A protein surface that mixes exposed hydrocarbon with charged side chains poses an awkward chemical problem. A binder has to cover the greasy parts without stranding a charge away from water, and its salt bridges must compete with the solvent. The site here, on a DNA replication complex GINS family protein from a Candidatus Aenigmatarchaeota archaeon, was such a surface, with leucines and aromatic rings among lysines and glutamates.

The target sequence: MLTFEMIRKFAHEEKTSSKLVELPKDFFKEVKDYLERKSQVERSKEDLWELESARMVLNDLLEMREKKILIAAFYYVKSGVKPENLIGAEKEFFKKVVESIKELREKRKEEMSDEKKNLTTVAFLESLPAFVGTDMKTYGPFNKGDIATLPEDVAELLLKKGVVRVVNG

The starting design, a helical minibinder of 67 residues: SDDDDDDEEEEFNDWMLRMLKERFGVSERILKKLRRLPKALKSLFQVLMGKTEEEFRAMFREEKRRQ

Predicted starting complex, target first:
Amino acid sequence: MLTFEMIRKFAHEEKTSSKLVELPKDFFKEVKDYLERKSQVERSKEDLWELESARMVLNDLLEMREKKILIAAFYYVKSGVKPENLIGAEKEFFKKVVESIKELREKRKEEMSDEKKNLTTVAFLESLPAFVGTDMKTYGPFNKGDIATLPEDVAELLLKKGVVRVVNG
Amino acid sequence: SDDDDDDEEEEFNDWMLRMLKERFGVSERILKKLRRLPKALKSLFQVLMGKTEEEFRAMFREEKRRQ
């Protein structure tokens, strides 16, 4: 059962560590149960002070963890180092941040490139559903006979599958 | 529920890249680009294989189980 002293301990450990500190896997459920218990107690000044203090300490704890997740995502993209001790929704958040950094880096490369866009015009030999290209743009859906201009590497892949043909001129 | 799920997703991405190389002869240049772009990798893989994500995840799990 989570107590105010445990919440303060977790927050202190998080503050003094450069890495994410291990929390119980059910931490967010335990926080919910703690807050419910403290909200249902008769409200002495001491009980109100504790509840307010716990909310502040929890907010600080979670904000420290958010910052560390952002930094961990940066280093994962840079060096491949995986963070430990992600819990609950933090796992999906980390994945999304990593993807966002990678997408930003690809877009910057394209914006800084002086090279002409390598595009290929193709005709579709069969219908294809919508897909995401290597430039992170959505293409399609397409029908048989459609003509489109695609990034060269996407066109190469579709040519290898045999679902498009190159259109000259 | 934790680090195991993340490792499996990386293995799945590596499996898709290997399949693109072996089946379609995709160049290392394109493979390196797709490795950094998992959304594009998965999307293009579905189109190239003509299968749903569930179907090729099943193929990956079958191959992993045999190893």

Every structure and binding effect here was computed rather than measured, and may be mistaken. At each step, a script mutated the current lead, initially the starting design.

The first step combined V26→L and L44→F. The binder's V26, in a loop, touched the target's L157, while L44, in the third helix, lay against the target's F131 and L157. Once both mutations were made, the predicted grip was far looser. No reliable bound structure emerged. Two larger side chains may have crowded the same target leucine, though either could have been responsible.

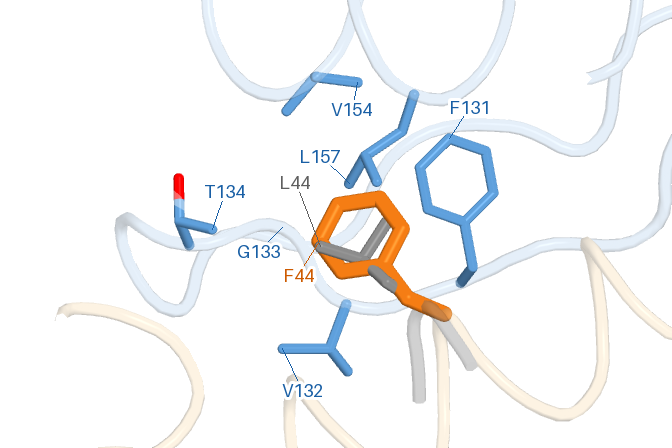
L44→F near the target's F131 and L157, with the old side chain gray, the new one orange and target residues blue. Dashes in these pictures mark polar contacts in a single prediction; the description keeps to bonds found in a majority of the models.

Next came R29→K and L37→N. R29, in the binder's second helix, only grazed the target's D153, whereas the loop residue L37 rested on the target's E106, T134 and M136. Incorporating the pair reduced predicted affinity, and the binder's placement became uncertain. A polar asparagine seemed a poor substitute for leucine against methionine, but it was not tested alone.

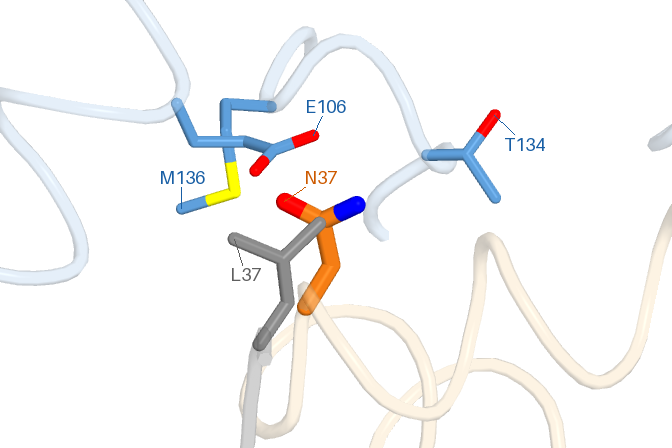
L37→N beside the target's E106, T134 and M136.

S43→L and L44→I changed neighbors in the third helix. S43 hydrogen-bonded to the backbone of the target's V132, next to where L44 met F131 and L157. Under these mutations, computed affinity fell sharply, with no dependable binding geometry. Leucine cannot make serine's side-chain hydrogen bond, and isoleucine branches closer to the backbone than leucine, so both could have disturbed the fit.

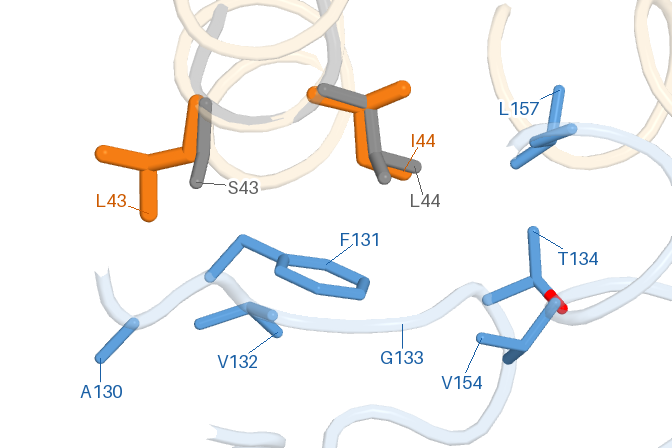
S43→L and L44→I by the target's F131, V132 and L157.

R29→N and V47→I followed, altering the arginine near the target's D153 and a third-helix valine on the target's L128 and F131. Applied to the current lead, they were predicted to be about neutral. N29 made no lasting contact, and I47 additionally reached the target's P129. That patch apparently had room for another carbon, but the pair was not kept.

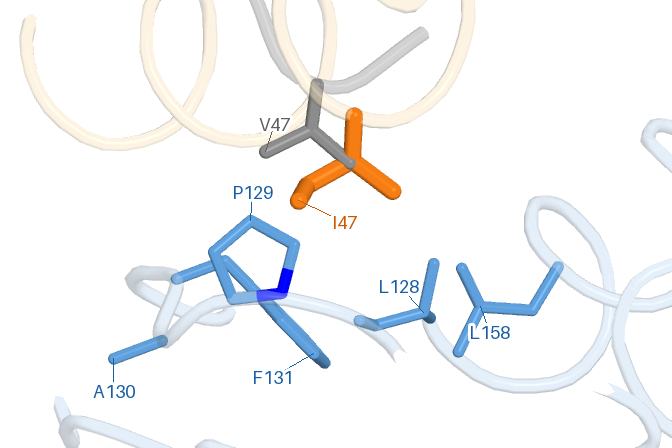
V47→I with the target's L128, P129 and F131.

D6→I and F24→L lay toward opposite ends of the first helix. D6 formed a salt bridge with the target's K95, and F24 leaned on the target's K160 and K161. Of the two designs, the better predicted binder was the variant, which became the current lead. L24 kept both lysine contacts, while I6 settled against the target's Y76, K82, P83 and F94. Elsewhere, the binder's D2 gained a hydrogen bond to the target's L86 backbone, and its P38 met the target's K102. Covering an aromatic patch plausibly outweighed an exposed salt bridge, although L24 may have contributed.

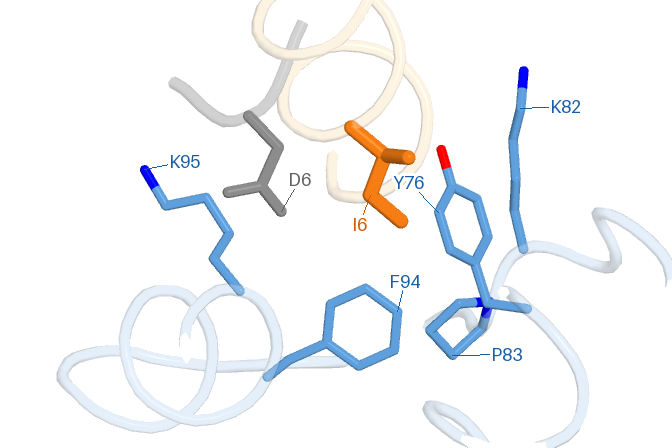
D6→I among the target's Y76, K82, P83, F94 and K95.

L44→S, on its own, replaced the leucine sitting on the target's F131. The variant's modelled grip was looser than before. Serine only brushed the target's F131, V132 and L157, and new polar contacts from the binder's S27 and R29 did not make up the difference. This spot probably needed a hydrophobic side chain and, judging by the earlier pairs, perhaps leucine's particular shape.

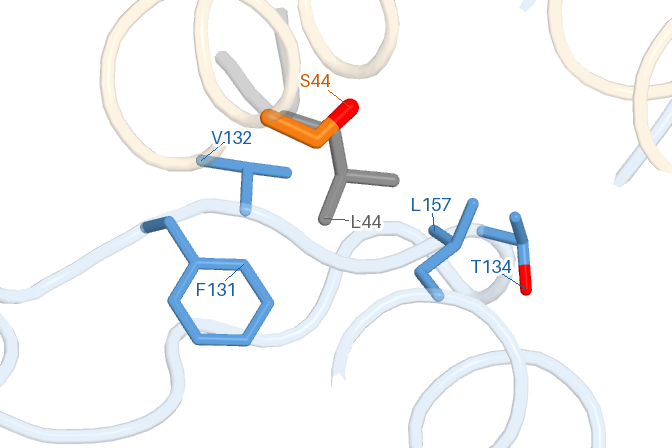
L44→S facing the target's F131, V132 and L157.

K42→R exchanged a third-helix lysine that was salt-bridged to the target's E99. With it in place, the binder was predicted to hold on more tightly, and the mutation joined the current lead. Arginine bridged to the same glutamate, so the contacts alone did not explain the gain. Its guanidinium group may have offered the carboxylate better hydrogen-bonding geometry.

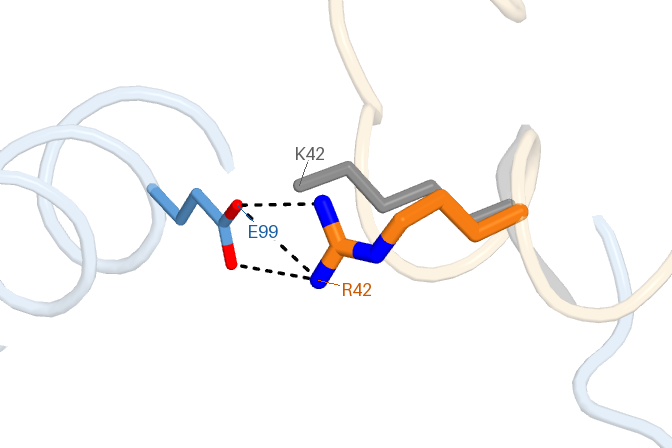
K42→R opposite the target's E99.

D2→S was then paired with V47→I. Near the binder's N-terminus, D2 hydrogen-bonded to the backbone of the target's N85 and L86, while V47 covered the target's L128 and F131. Incorporating both left predicted affinity about the same, and neither was retained. S2 bonded to the backbone of the target's P83 and N85, and I47 again added P129. One small polar group could seemingly stand in for another along this target loop.

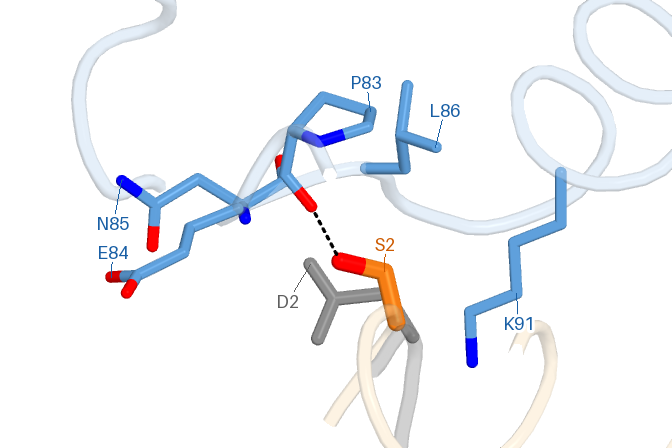
D2→S along the target's P83, N85 and L86.

The next step made E10→M and R36→V. The first helix's E10 hydrogen-bonded to the target's Y76, and the second helix's R36 paired with the target's E106, close to the like charge of K109. Under the two mutations, computed affinity went down. M10 scarcely reached Y76, V36 touched E106 without a charge to offer, and the binder's P38 lost the target's K102. Removing a possible repulsion apparently did not repay the loss of two polar interactions.

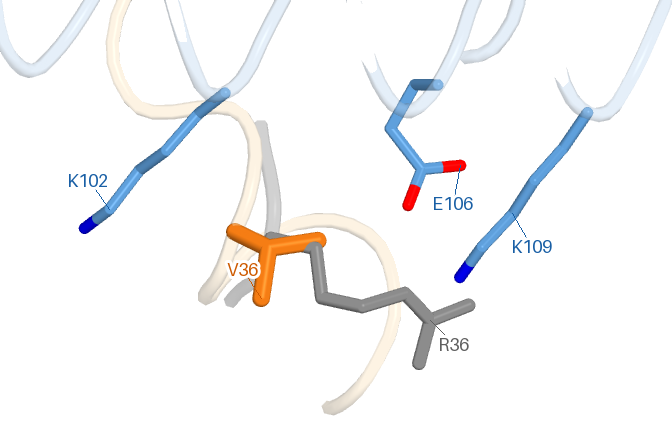
R36→V near the target's K102, E106 and K109.

E10→I and L34→Q changed that same partner of the target's Y76, along with a second-helix leucine at the edge of the target's T134. Applied to the current lead, they strongly disfavored predicted binding and left no trustworthy complex. Isoleucine could not preserve the hydrogen bond, and L34 may have helped support the binder's own fold, but such sparse contacts did not account for so large an effect.

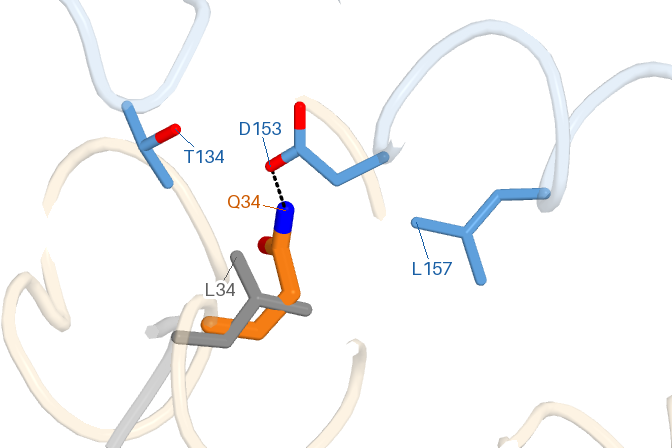
L34→Q near the target's T134, D153 and L157.

I6→R came with A40→Q. I6 occupied the target's Y76, K82, P83 and F94 patch, and A40, in the third helix, lightly touched the target's V132, G133 and M136. Between the current lead and this variant, the prediction favored the lead by a wide margin. R6 found no steady partner. Q40 hydrogen-bonded to the target's E103, but the binder's L37 lost the target's T134. Arginine likely suited a greasy patch beside a lysine poorly, and the bulkier glutamine may also have displaced its neighbors.

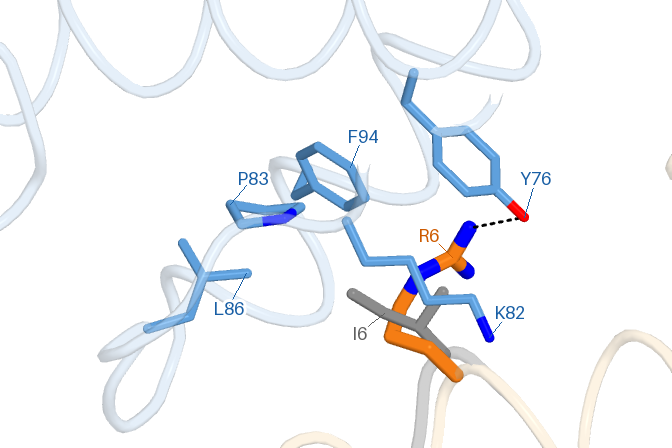
I6→R by the target's Y76, K82, P83 and F94.

D7→E and S43→L altered a first-helix salt bridge to the target's K82 and the serine bonded to the target's V132 backbone. The variant's predicted hold was weaker than before. E7 hardly touched K82, which paired with the binder's E10 instead. L43 still met V132 but without the hydrogen bond, and the binder's L37 came away from the target's T134 and M136. Either mutation may have spoiled a contact that depended on a short side chain.

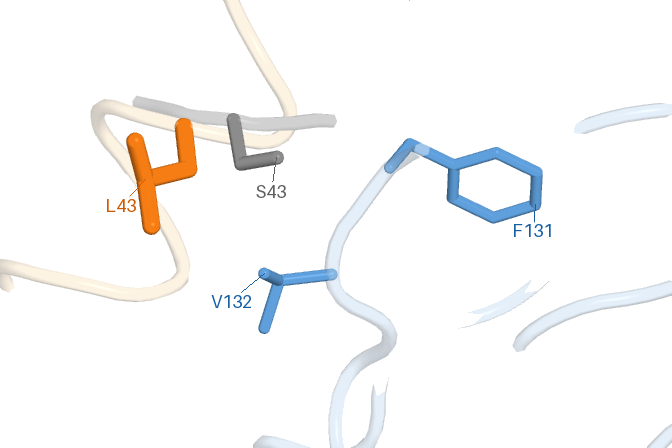
S43→L against the target's F131 and V132.

G25→R and S43→D involved that serine again, plus a loop glycine whose backbone hydrogen-bonded to the target's K160. Once they were made, the modelled grip loosened greatly. Both hydrogen bonds survived, D43 also touched the target's F131, and the binder's K39 lost the target's M136. The contacts explained little of the drop. Possible causes were a charge shielded from water beside an aromatic ring, or a turn that needed glycine's flexibility.

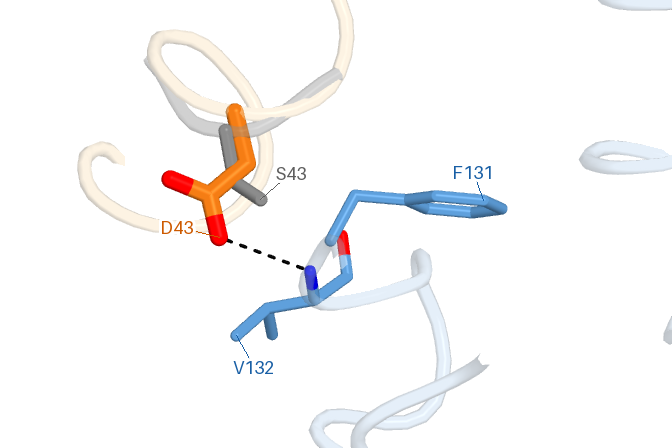
S43→D next to the target's F131 and V132.

I6→V and I30→S shortened two isoleucines: I6 on the target's aromatic patch, and the second helix's I30 on the target's D153, E156 and L157. Incorporating them lowered predicted affinity. V6 kept the target's Y76 and F94 but not K82 or P83, S30 merely skimmed D153, and the binder's R29 lost a salt bridge to E156. Lost packing at either position was a reasonable explanation.

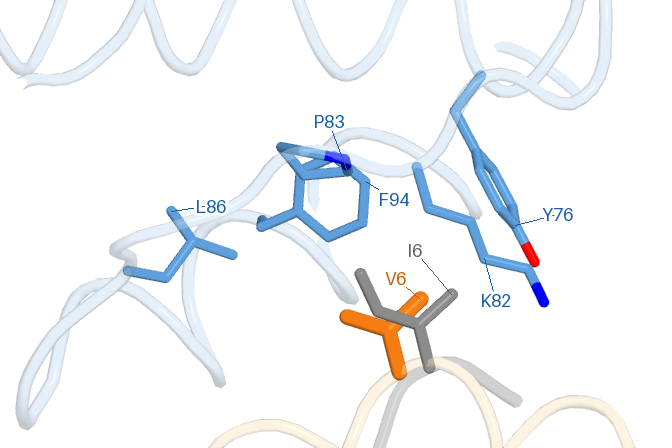
I6→V with the target's Y76, K82, P83 and F94.

I30→V and F56→L changed the same isoleucine over the target's D153, E156 and L157, and a fourth-helix phenylalanine with no persistent target contact. Under this pair, computed affinity rose, and both entered the current lead. V30 kept all three contacts, and L56 stayed off the target. The binder's E10, L20 and S27 gained contacts with the target's K82, L157 and E156, respectively. A smaller, still hydrophobic residue may have let the helices settle closer, though L56 could have acted through the fold.

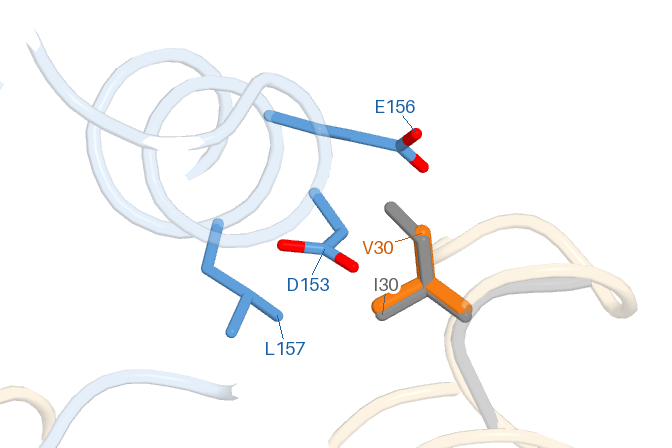
I30→V over the target's D153, E156 and L157.

R29→K was tried alone, with the arginine now bridging the target's E152 and E156. Applied to the current lead, it was roughly neutral in the prediction and was not adopted. Lysine paired with the target's E115 instead, suggesting that the surrounding acids offered interchangeable partners.

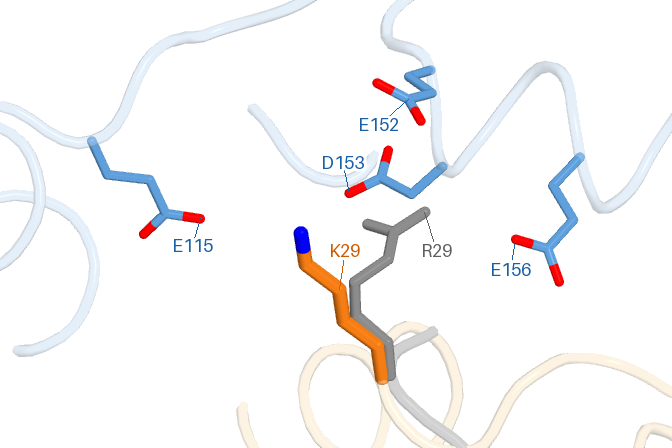
R29→K amid the target's E115, E152 and E156.

D2→S and V47→I were also tested in this background. D2 now had a salt bridge to the target's K91 besides its backbone bonds, and V47 already reached the target's P129 as well as L128 and F131. Neither the current lead nor the variant was clearly the better predicted binder, so the lead stayed. S2 lost the bridge but bonded to the backbone of the target's P83, N85 and L86, while I47 kept P129 and F131 and gave up L128. These exchanges seemed to balance out.

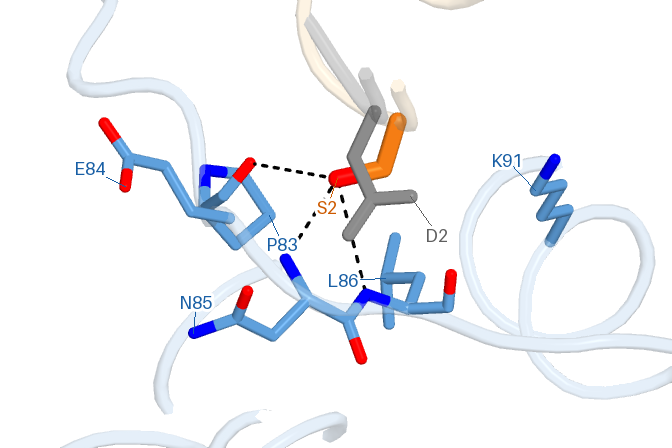
D2→S beside the target's P83, N85, L86 and K91.

The best design overall carried D6→I, F24→L, I30→V, K42→R and F56→L. It had a confidently modelled interface and was predicted to bind far better than the starting design.

Its sequence: SDDDDIDEEEEFNDWMLRMLKERLGVSERVLKKLRRLPKALRSLFQVLMGKTEEELRAMFREEKRRQ

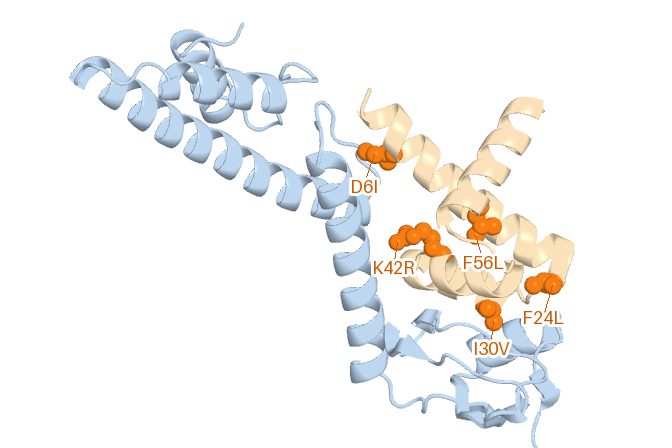
The final complex, with the target pale blue, the binder pale orange and side chains that differ from the start as orange spheres.

For this target, the predictions favored well-fitted hydrophobic side chains surrounded by polar partners. On the binder, that meant isoleucine at 6 for the target's Y76 and F94, leucine at 44 for F131 and L157, valine at 30 near L157, and leucine at 37 on M136. Binder position 47 accepted valine or isoleucine, and leucines at 24 and 48 lay along the target's K161.

Around these, the favored binder had arginine at 42 for the target's E99 and at 36 for E106, serine at 43 for the V132 backbone, and acids at 7 and 10 for K82 and Y76. Binder positions 2 and 29 tolerated other polar residues. The predictions argued against serine at 44 and, less certainly because the mutations came in pairs, against reshaping that leucine, putting charge at 6, making 30, 34 or 37 polar, making 10 hydrophobic, or adding bulk or charge at 43.